Mutations in a nanobody modelled against a scytalone dehydratase-like protein

The target is a scytalone dehydratase-like domain-containing protein from the leotiomyceta group of fungi, and the sequence used may cover just one of its domains.

Target sequence: MDPSVGSELAYILKEVTFEWADSYDAKDWNRLRKILAPTLRVDYSEVTGESLKVVSRDEFVGIVSSENFVGDPLVDTQHLVGASRFTRASEDEVQGFHQIRAAHQRYTSPDKTQVEAKGHGHALIRHDYKKIDGKWLLAGLKPTVRWNEYDFEKIFKGH

The site considered here spans helices, strands and loops. It takes in target residues between Val42 and Phe69 and between Pro143 and His159, a mixture of nonpolar, polar and charged side chains. The binder is a nanobody (VHH), whose framework carries the loops CDR1, CDR2 and CDR3. Residues are numbered sequentially along each chain rather than by an antibody scheme.

Starting nanobody sequence: DVQLVESGGGLVQAGGSLRLSCAASGFTVSDYYMYWGRQAPGKGREWVSGISGRRGTTAYASSVKGRFTISRDNAKNTLYLQMNNLKPEDTALYYCARLKLFYGWIGFFAYWGQGTQVTVSS

Predicted starting complex, target first:
Amino acid sequence: MDPSVGSELAYILKEVTFEWADSYDAKDWNRLRKILAPTLRVDYSEVTGESLKVVSRDEFVGIVSSENFVGDPLVDTQHLVGASRFTRASEDEVQGFHQIRAAHQRYTSPDKTQVEAKGHGHALIRHDYKKIDGKWLLAGLKPTVRWNEYDFEKIFKGH
Amino acid sequence: DVQLVESGGGLVQAGGSLRLSCAASGFTVSDYYMYWGRQAPGKGREWVSGISGRRGTTAYASSVKGRFTISRDNAKNTLYLQMNNLKPEDTALYYCARLKLFYGWIGFFAYWGQGTQVTVSS
């Protein structure tokens, strides 16, 4: 079995994951949409015990961009992507495994002068990439949460 | 117990209109991200429209934008989908859903109803 992907493809895939992370942090949902496959496999089984879910690109973006989640204007985030490794599954499919720390800060009001809560997540996240029409796109996610820090449960509201 | 009961589906001619309702019990709809999805025969599930909790910010799939309107009546704890200028490709089982976020940035899942059938004839 050949080892991981070559350095050029690894760099391309890291840019896909960078766009995923920075689109969340910038709240730029058009950037997020551009790197998503038409459907995504979202596997929360190691976090919730729920079975794999298949969602459309529109559903994924609609949920993430909502004010109940990352779209909440009172919540700032930083998705720090650390070391990565890649495993080719086929000519058109690759898995990337990324160390990730997602920092969250909730403010009390829109002027963002007072912090209400801080919370950080630490995880290994698998991103699944699929080459579609010559372009590598994000087609799946599987997080394995290591731990959450501070008042993570106070970050998102309306659930 | 959380329950979502959809109604208002039926047979309609292309160009027509329908209004779907989702009666919720066991929770307050204005506390959660609520959405409508649909599933056509032999196809995967498609998100149609969502409305955020407290602020009521709406979003739409590109295939329905300008034709469908999501709304809610908090006094009746009910979610609505007004569907105008219906097309045969809108034929599907429509269901409403309540989002539940787990840790926010990592995972989520939804509670959903059993759906109401919409059939658009040409």

All structures and changes in binding described here are computational predictions, unverified by experiment. Each variant is made from, and compared with, the best design so far, called the working design. At first this is the starting nanobody, which cannot be placed on the target with confidence.

Phe109Gly, in CDR3, ranks better than the starting nanobody. The phenylalanine has no reliable contacts to compare, while the glycine lies at the edge of the interface, grazing target Glu50 and Lys53. Since it contributes so little directly, removing the ring may relieve crowding or let the loop settle differently. This variant becomes the working design.

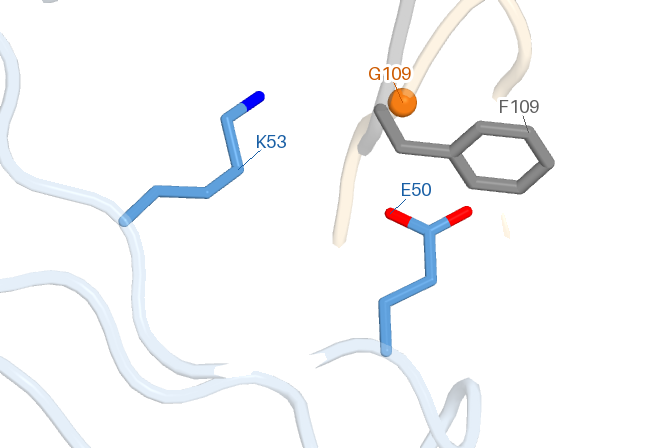
Phe109Gly is shown with target Glu50 and Lys53, with the old side chain in gray, the new residue in orange and target residues in blue. Dashes in these pictures mark polar contacts in a single prediction; some don't hold up in repeat predictions, and the text doesn't count them.

Trp105Asp, in the middle of CDR3, is computed to be unfavorable. The tryptophan rests against target Ala102, His104, Gly121, Ala123 and Phe152 and hydrogen-bonds to Asn148, whereas the aspartate variant has no dependable placement. A small, charged side chain is probably a poor substitute for a broad ring in these largely nonpolar surroundings. Trp105 stays.

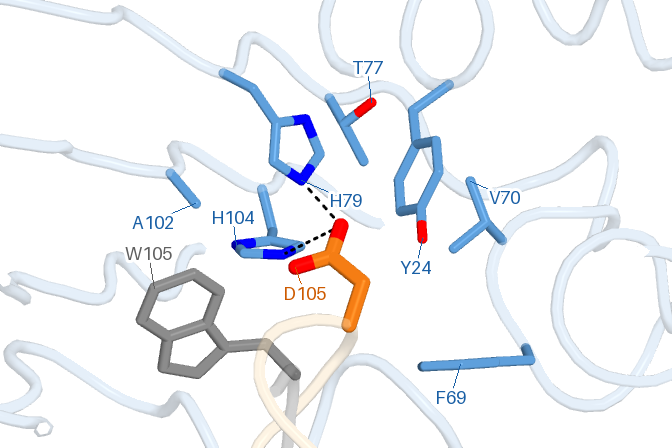
Trp105Asp is shown with target Tyr24, Phe69, Val70, Thr77, His79, Ala102 and His104.

At the neighboring CDR3 position, Gly104Ile ranks far worse. The glycine only brushes target Phe152 and Phe156, yet with isoleucine the binding mode becomes uncertain. Such light contacts do not explain the loss; the loop may need a backbone conformation or a close fit that a branched side chain prevents. Gly104 is kept.

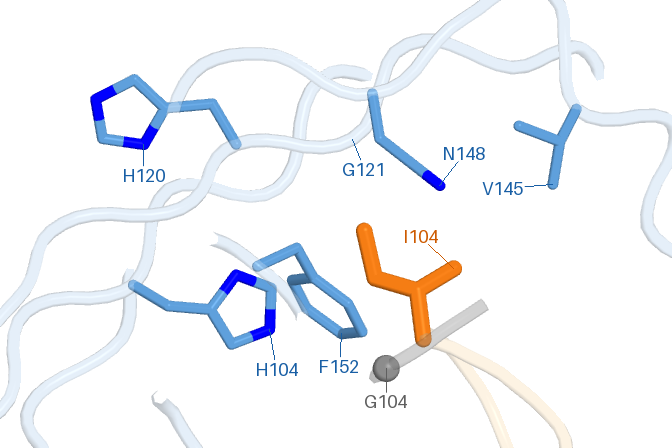
Gly104Ile is shown with target His104, His120, Gly121, Val145, Asn148 and Phe152.

Asp31Ser, in CDR1, leaves the ranking essentially unchanged. Both residues hydrogen-bond to target Asn68 through their backbone, which may be why the side chain matters little. Binder Ile106 loses its contact with target Val47 at no evident cost. The mutation is not carried forward.

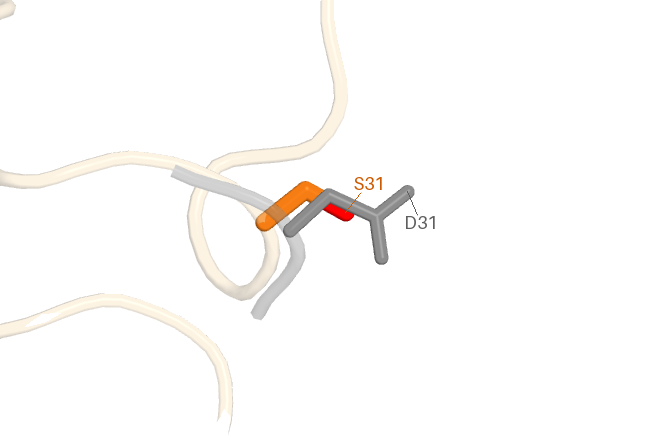
Asp31Ser is shown, with no target residue near enough to be drawn.

Trp105Tyr is computed to be strongly unfavorable. The tryptophan's contacts, including those with target Ala123 and Phe152, give way to an unreliable pose. Tyrosine is aromatic, but its smaller ring and polar hydroxyl probably cannot reproduce the fit of the indole. The working design is unchanged.

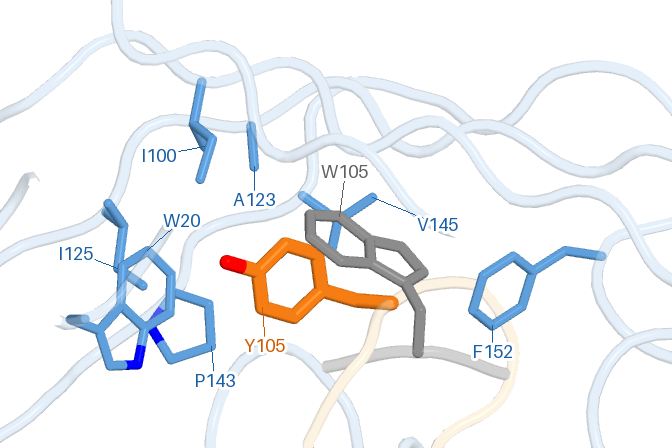
Trp105Tyr is shown with target Trp20, Ile100, Ala123, Ile125, Pro143, Val145 and Phe152.

With Trp105Phe, the nanobody ranks far worse. Again no trustworthy pose replaces the tryptophan's contacts. Phenylalanine has no hydroxyl, so polarity alone is unlikely to explain the results at this position. The size and shape of the indole, and possibly its ability to donate a hydrogen bond, seem to matter, and Trp105 is retained.

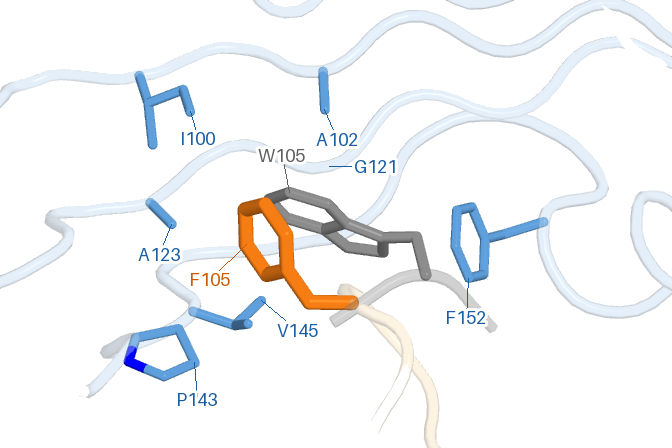
Trp105Phe is shown with target Ile100, Ala102, Gly121, Ala123, Pro143, Val145 and Phe152.

Tyr103Gly, in CDR3, ranks far better. The tyrosine lies against target Val47 and makes a backbone hydrogen bond to Asn148, while the glycine only skims target Phe152 and Glu153. The gains appear elsewhere: binder Trp105 trades target Ala102 and His104 for Val47 and Val145, and binder Leu99 meets target Phe69, although binder Tyr33 loses a backbone hydrogen bond to target Asn68. One reading is that the tyrosine occupies surface better used by the tryptophan, and that glycine gives the loop room and flexibility to rearrange. The mutation is carried forward.

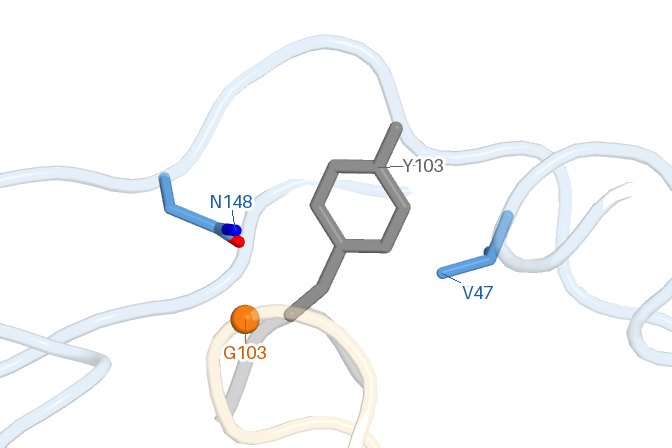
Tyr103Gly is shown with target Val47 and Asn148.

Tyr32Gln, in CDR1, is computed to be about neutral. The tyrosine contacts target Gly158 and His159 and hydrogen-bonds to the His159 backbone; glutamine makes only glancing contact with these residues and Asn68. A new hydrogen bond from binder Arg54 to the backbone of target Glu67 may offset the loss. The working design keeps Tyr32.

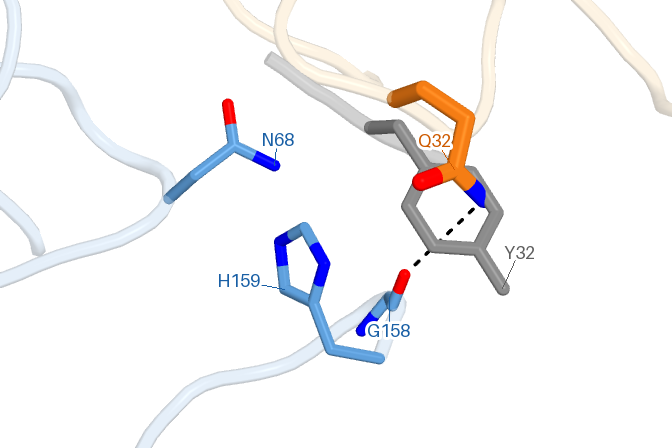
Tyr32Gln is shown with target Asn68, Gly158 and His159.

In CDR3, Leu101Tyr is computed to be favorable. Leucine touches target Phe69 and Gly158, whereas tyrosine lies against Phe156 and Gly158 and hydrogen-bonds to the Phe156 backbone. Binder Phe108 also gains contact with target Lys53, while binder Leu99 parts from target Phe69. A ring tipped with a hydroxyl plausibly suits the target's C-terminal loop, which offers both nonpolar surface and backbone polar groups. Tyr101 joins the working design.

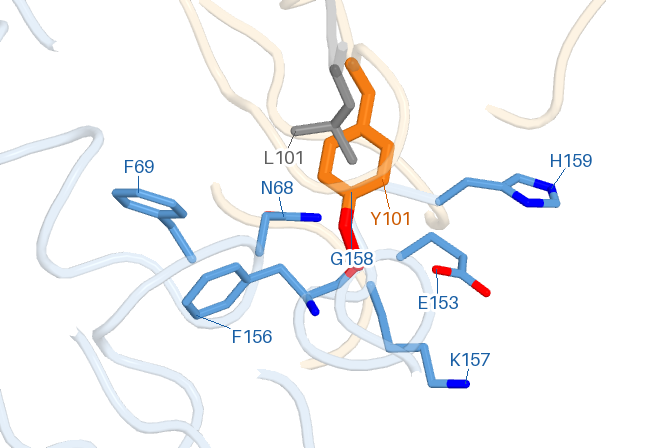
Leu101Tyr is shown with target Asn68, Phe69, Glu153 and Phe156 to His159.

Phe102Lys, also in CDR3, ranks about level with the working design. Phenylalanine sits against target Thr48 and Glu50; lysine keeps the Thr48 contact and adds a hydrogen bond to its backbone. Meanwhile, target Glu50 loses its salt bridge with binder Lys100 and gains a hydrogen bond from the backbone of binder Gly109. These exchanges appear to cancel, with the long lysine chain partly standing in for the ring. Phe102 remains.

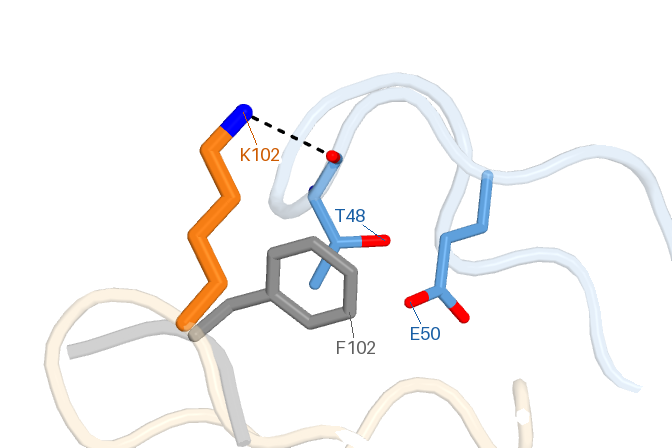
Phe102Lys is shown with target Thr48 and Glu50.

The Trp105Glu variant ranks far worse. In the working design, the tryptophan now nestles among target Tyr44, Val47, Val145 and Phe152, and with glutamate the complex cannot be modelled confidently. Burying a carboxylate among these side chains would be expected to cost hydration without supplying a countercharge. The mutation is discarded.

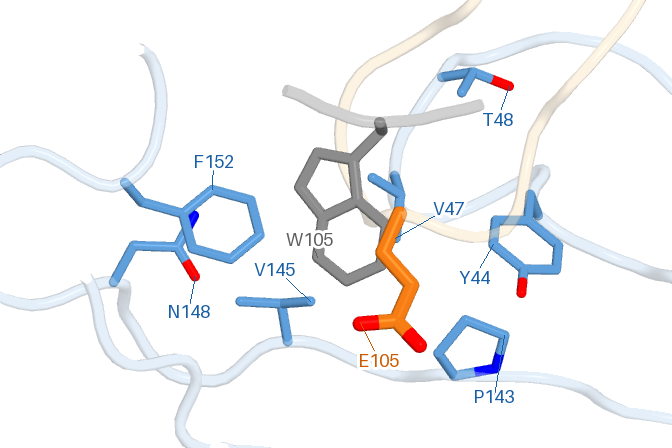
Trp105Glu is shown with the variant laid onto the earlier design's pose, beside target Tyr44, Val47, Thr48, Pro143, Val145, Asn148 and Phe152.

Phe102Gly is computed to be markedly unfavorable. The ring's contacts with target Thr48 and Glu50 dwindle to faint ones with Val47 and Thr48, and binder Arg55 loses a backbone hydrogen bond to target Glu67. New contacts of binder Leu99 and Tyr101 with target Phe69, and of binder Trp105 with target Gly121, do not compensate. Taken with the lysine variant, this suggests that position 102 needs a substantial side chain, though not necessarily an aromatic one. Phe102 is kept.

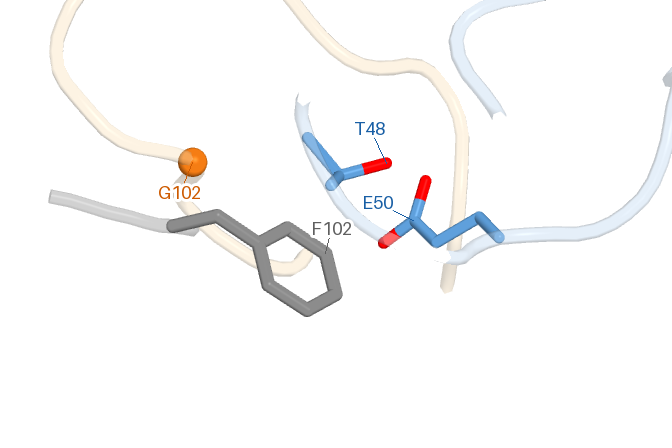
Phe102Gly is shown with target Thr48 and Glu50.

In CDR1, Tyr33Val ranks far worse. The tyrosine spreads across target Gly62, Ile63, Ser66 and Asn68, where a helix runs into a loop, and the valine variant has no well-defined pose. A short, branched side chain probably cannot span that surface, and it offers no hydrogen-bonding group. Tyr33 stays.

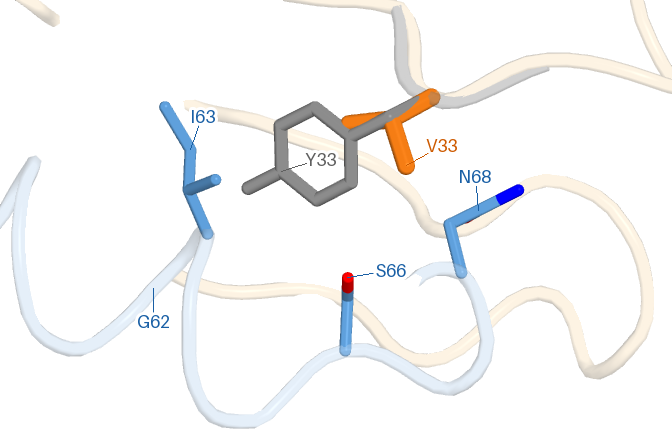
Tyr33Val is shown with the variant laid onto the earlier design's pose, beside target Gly62, Ile63, Ser66 and Asn68.

Val29Phe, in the same loop, ranks better. Neither residue has a persistent contact with the target, so direct interactions do not explain the result. Elsewhere, binder Arg54 meets target His159, binder Thr57 hydrogen-bonds to target Glu67, and binder Leu99 regains target Phe69. Binder Tyr32 loses its packing against target His159, and binder Arg55 its backbone hydrogen bond to target Glu67. The larger side chain may act within the nanobody to reposition the loops. Phe29 is carried forward.

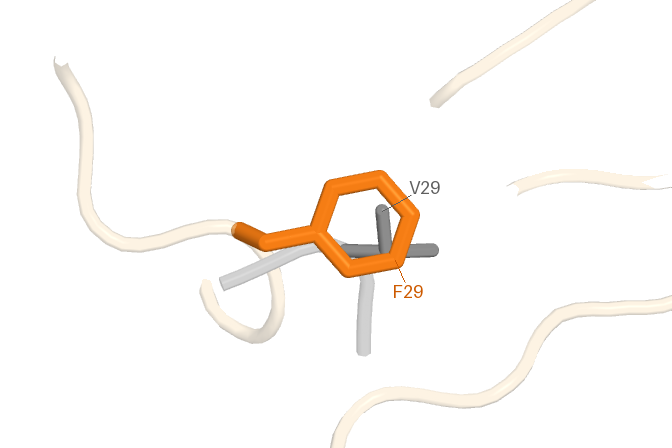
Val29Phe is shown, with no target residue near enough to be drawn.

Trp105Glu, made this time with Phe29 present, is computed to be strongly unfavorable. Of the tryptophan's contacts with target Tyr44, Val47, Val145 and Phe152, glutamate keeps only a trace of the last, and binder Lys100 no longer rests against target Glu50. The result supports the view that the indole is a nonpolar anchor. The working design is unchanged.

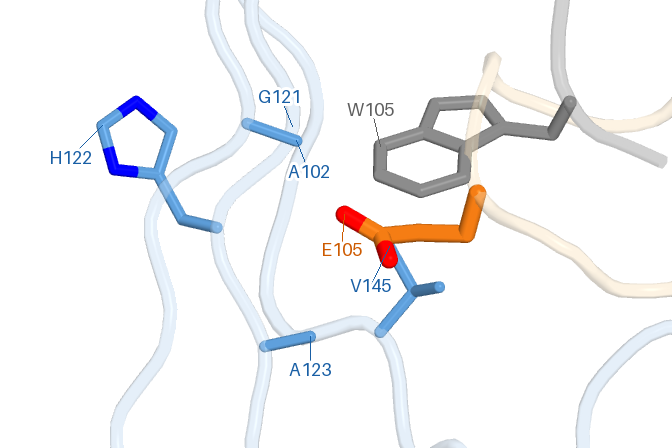
Trp105Glu is shown with the old binder laid onto the new pose, beside target Ala102, Gly121, His122, Ala123 and Val145.

Arg55Gly, in CDR2, is computed to be favorable. Arginine leans on target Glu67 and Pro73, whereas glycine hardly reaches Glu67. Other binder residues take up that glutamate, Ser52 by side-chain contact and Gly56 through a backbone hydrogen bond, and binder Asp31 gains a backbone-to-backbone hydrogen bond with target His159. Against this, binder Thr57 loses a hydrogen bond to target Glu67, and binder Tyr33 its contact with target Asn68. Glycine may let CDR2 wrap more closely around the glutamate. This variant becomes the working design.

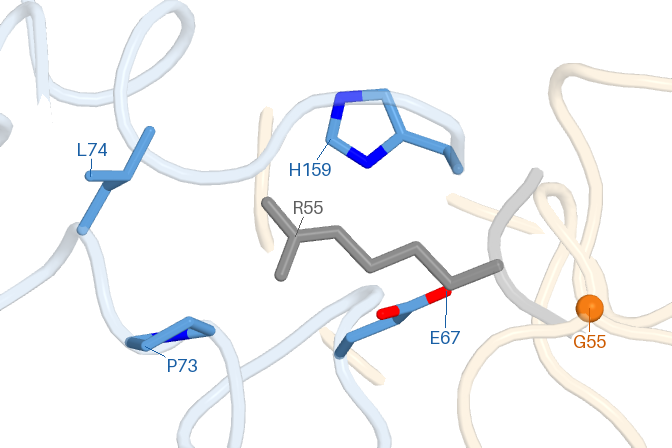
Arg55Gly is shown with target Glu67, Pro73, Leu74 and His159.

Ala59Tyr, also in CDR2, ranks far worse. Alanine just reaches target Gly62, and tyrosine makes fuller contact with Gly62 and Ser65. However, binder Tyr33 loses its hydrogen bond to the target Gly62 backbone, despite regaining target Asn68, and binder Gly56 and Thr57 lose hydrogen bonds with target Glu67. The added bulk probably wedges these polar partners apart, costing more than the new contact provides. Ala59 is retained.

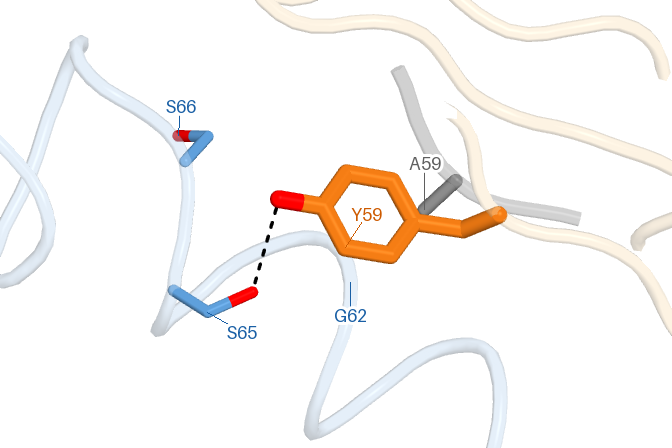
Ala59Tyr is shown with target Gly62, Ser65 and Ser66.

The best design overall combines Val29Phe, Arg55Gly, Leu101Tyr, Tyr103Gly and Phe109Gly. It ranks far better than the starting nanobody, and its interface is predicted with confidence.

Final nanobody sequence: DVQLVESGGGLVQAGGSLRLSCAASGFTFSDYYMYWGRQAPGKGREWVSGISGRGGTTAYASSVKGRFTISRDNAKNTLYLQMNNLKPEDTALYYCARLKYFGGWIGFGAYWGQGTQVTVSS

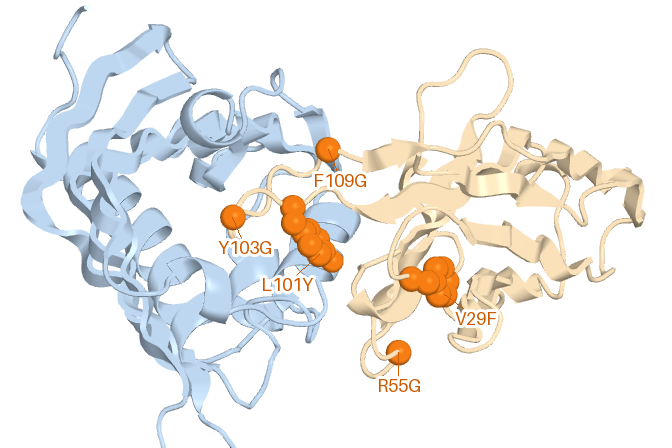
The whole final complex is shown with the target in pale blue, the binder in pale orange and the side chains that differ from the start as orange spheres.

Against this target, the predictions favor a largely nonpolar CDR3 anchored by Trp105, which contacts target Tyr44, Val47, Pro143, Val145 and Phe152. They prefer tyrosine to leucine at binder position 101, where in the final model it lies against target Phe69, Gly158 and His159 and hydrogen-bonds to Asn68 and the His159 backbone. Binder position 102 is best filled by a sizable side chain, phenylalanine or lysine, against target Thr48. Binder Leu99, Ile106 and Phe108 together cover target Val42, Lys53, Val55, Phe60, Ile63 and Phe69, and binder Lys100 forms a salt bridge with target Glu50, although no variant tests these positions.

Outside CDR3, the predictions favor binder Tyr33, which rests on target Ile63 and Ser66 and hydrogen-bonds to the Gly62 backbone. Around it, binder Ser52, Gly56 and Thr57 hydrogen-bond to target Glu67, and the backbones of binder Asp31 and Gly53 to target Asn68. The untested framework residues Trp47 and Ser62 extend the interface toward target Asp58 and Glu59. Some preferred binder residues make little or no contact themselves: glycine at 55, 103, 104 and 109 and phenylalanine at 29 probably help their neighbors fit. Binder positions 31 and 32 tolerate the substitutions tried. The changes that the predictions disfavor are acidic or smaller aromatic residues at 105, isoleucine at 104, loss of the side chain at 102, valine at 33, and a bulky ring at 59 that adds contact at the expense of nearby hydrogen bonds.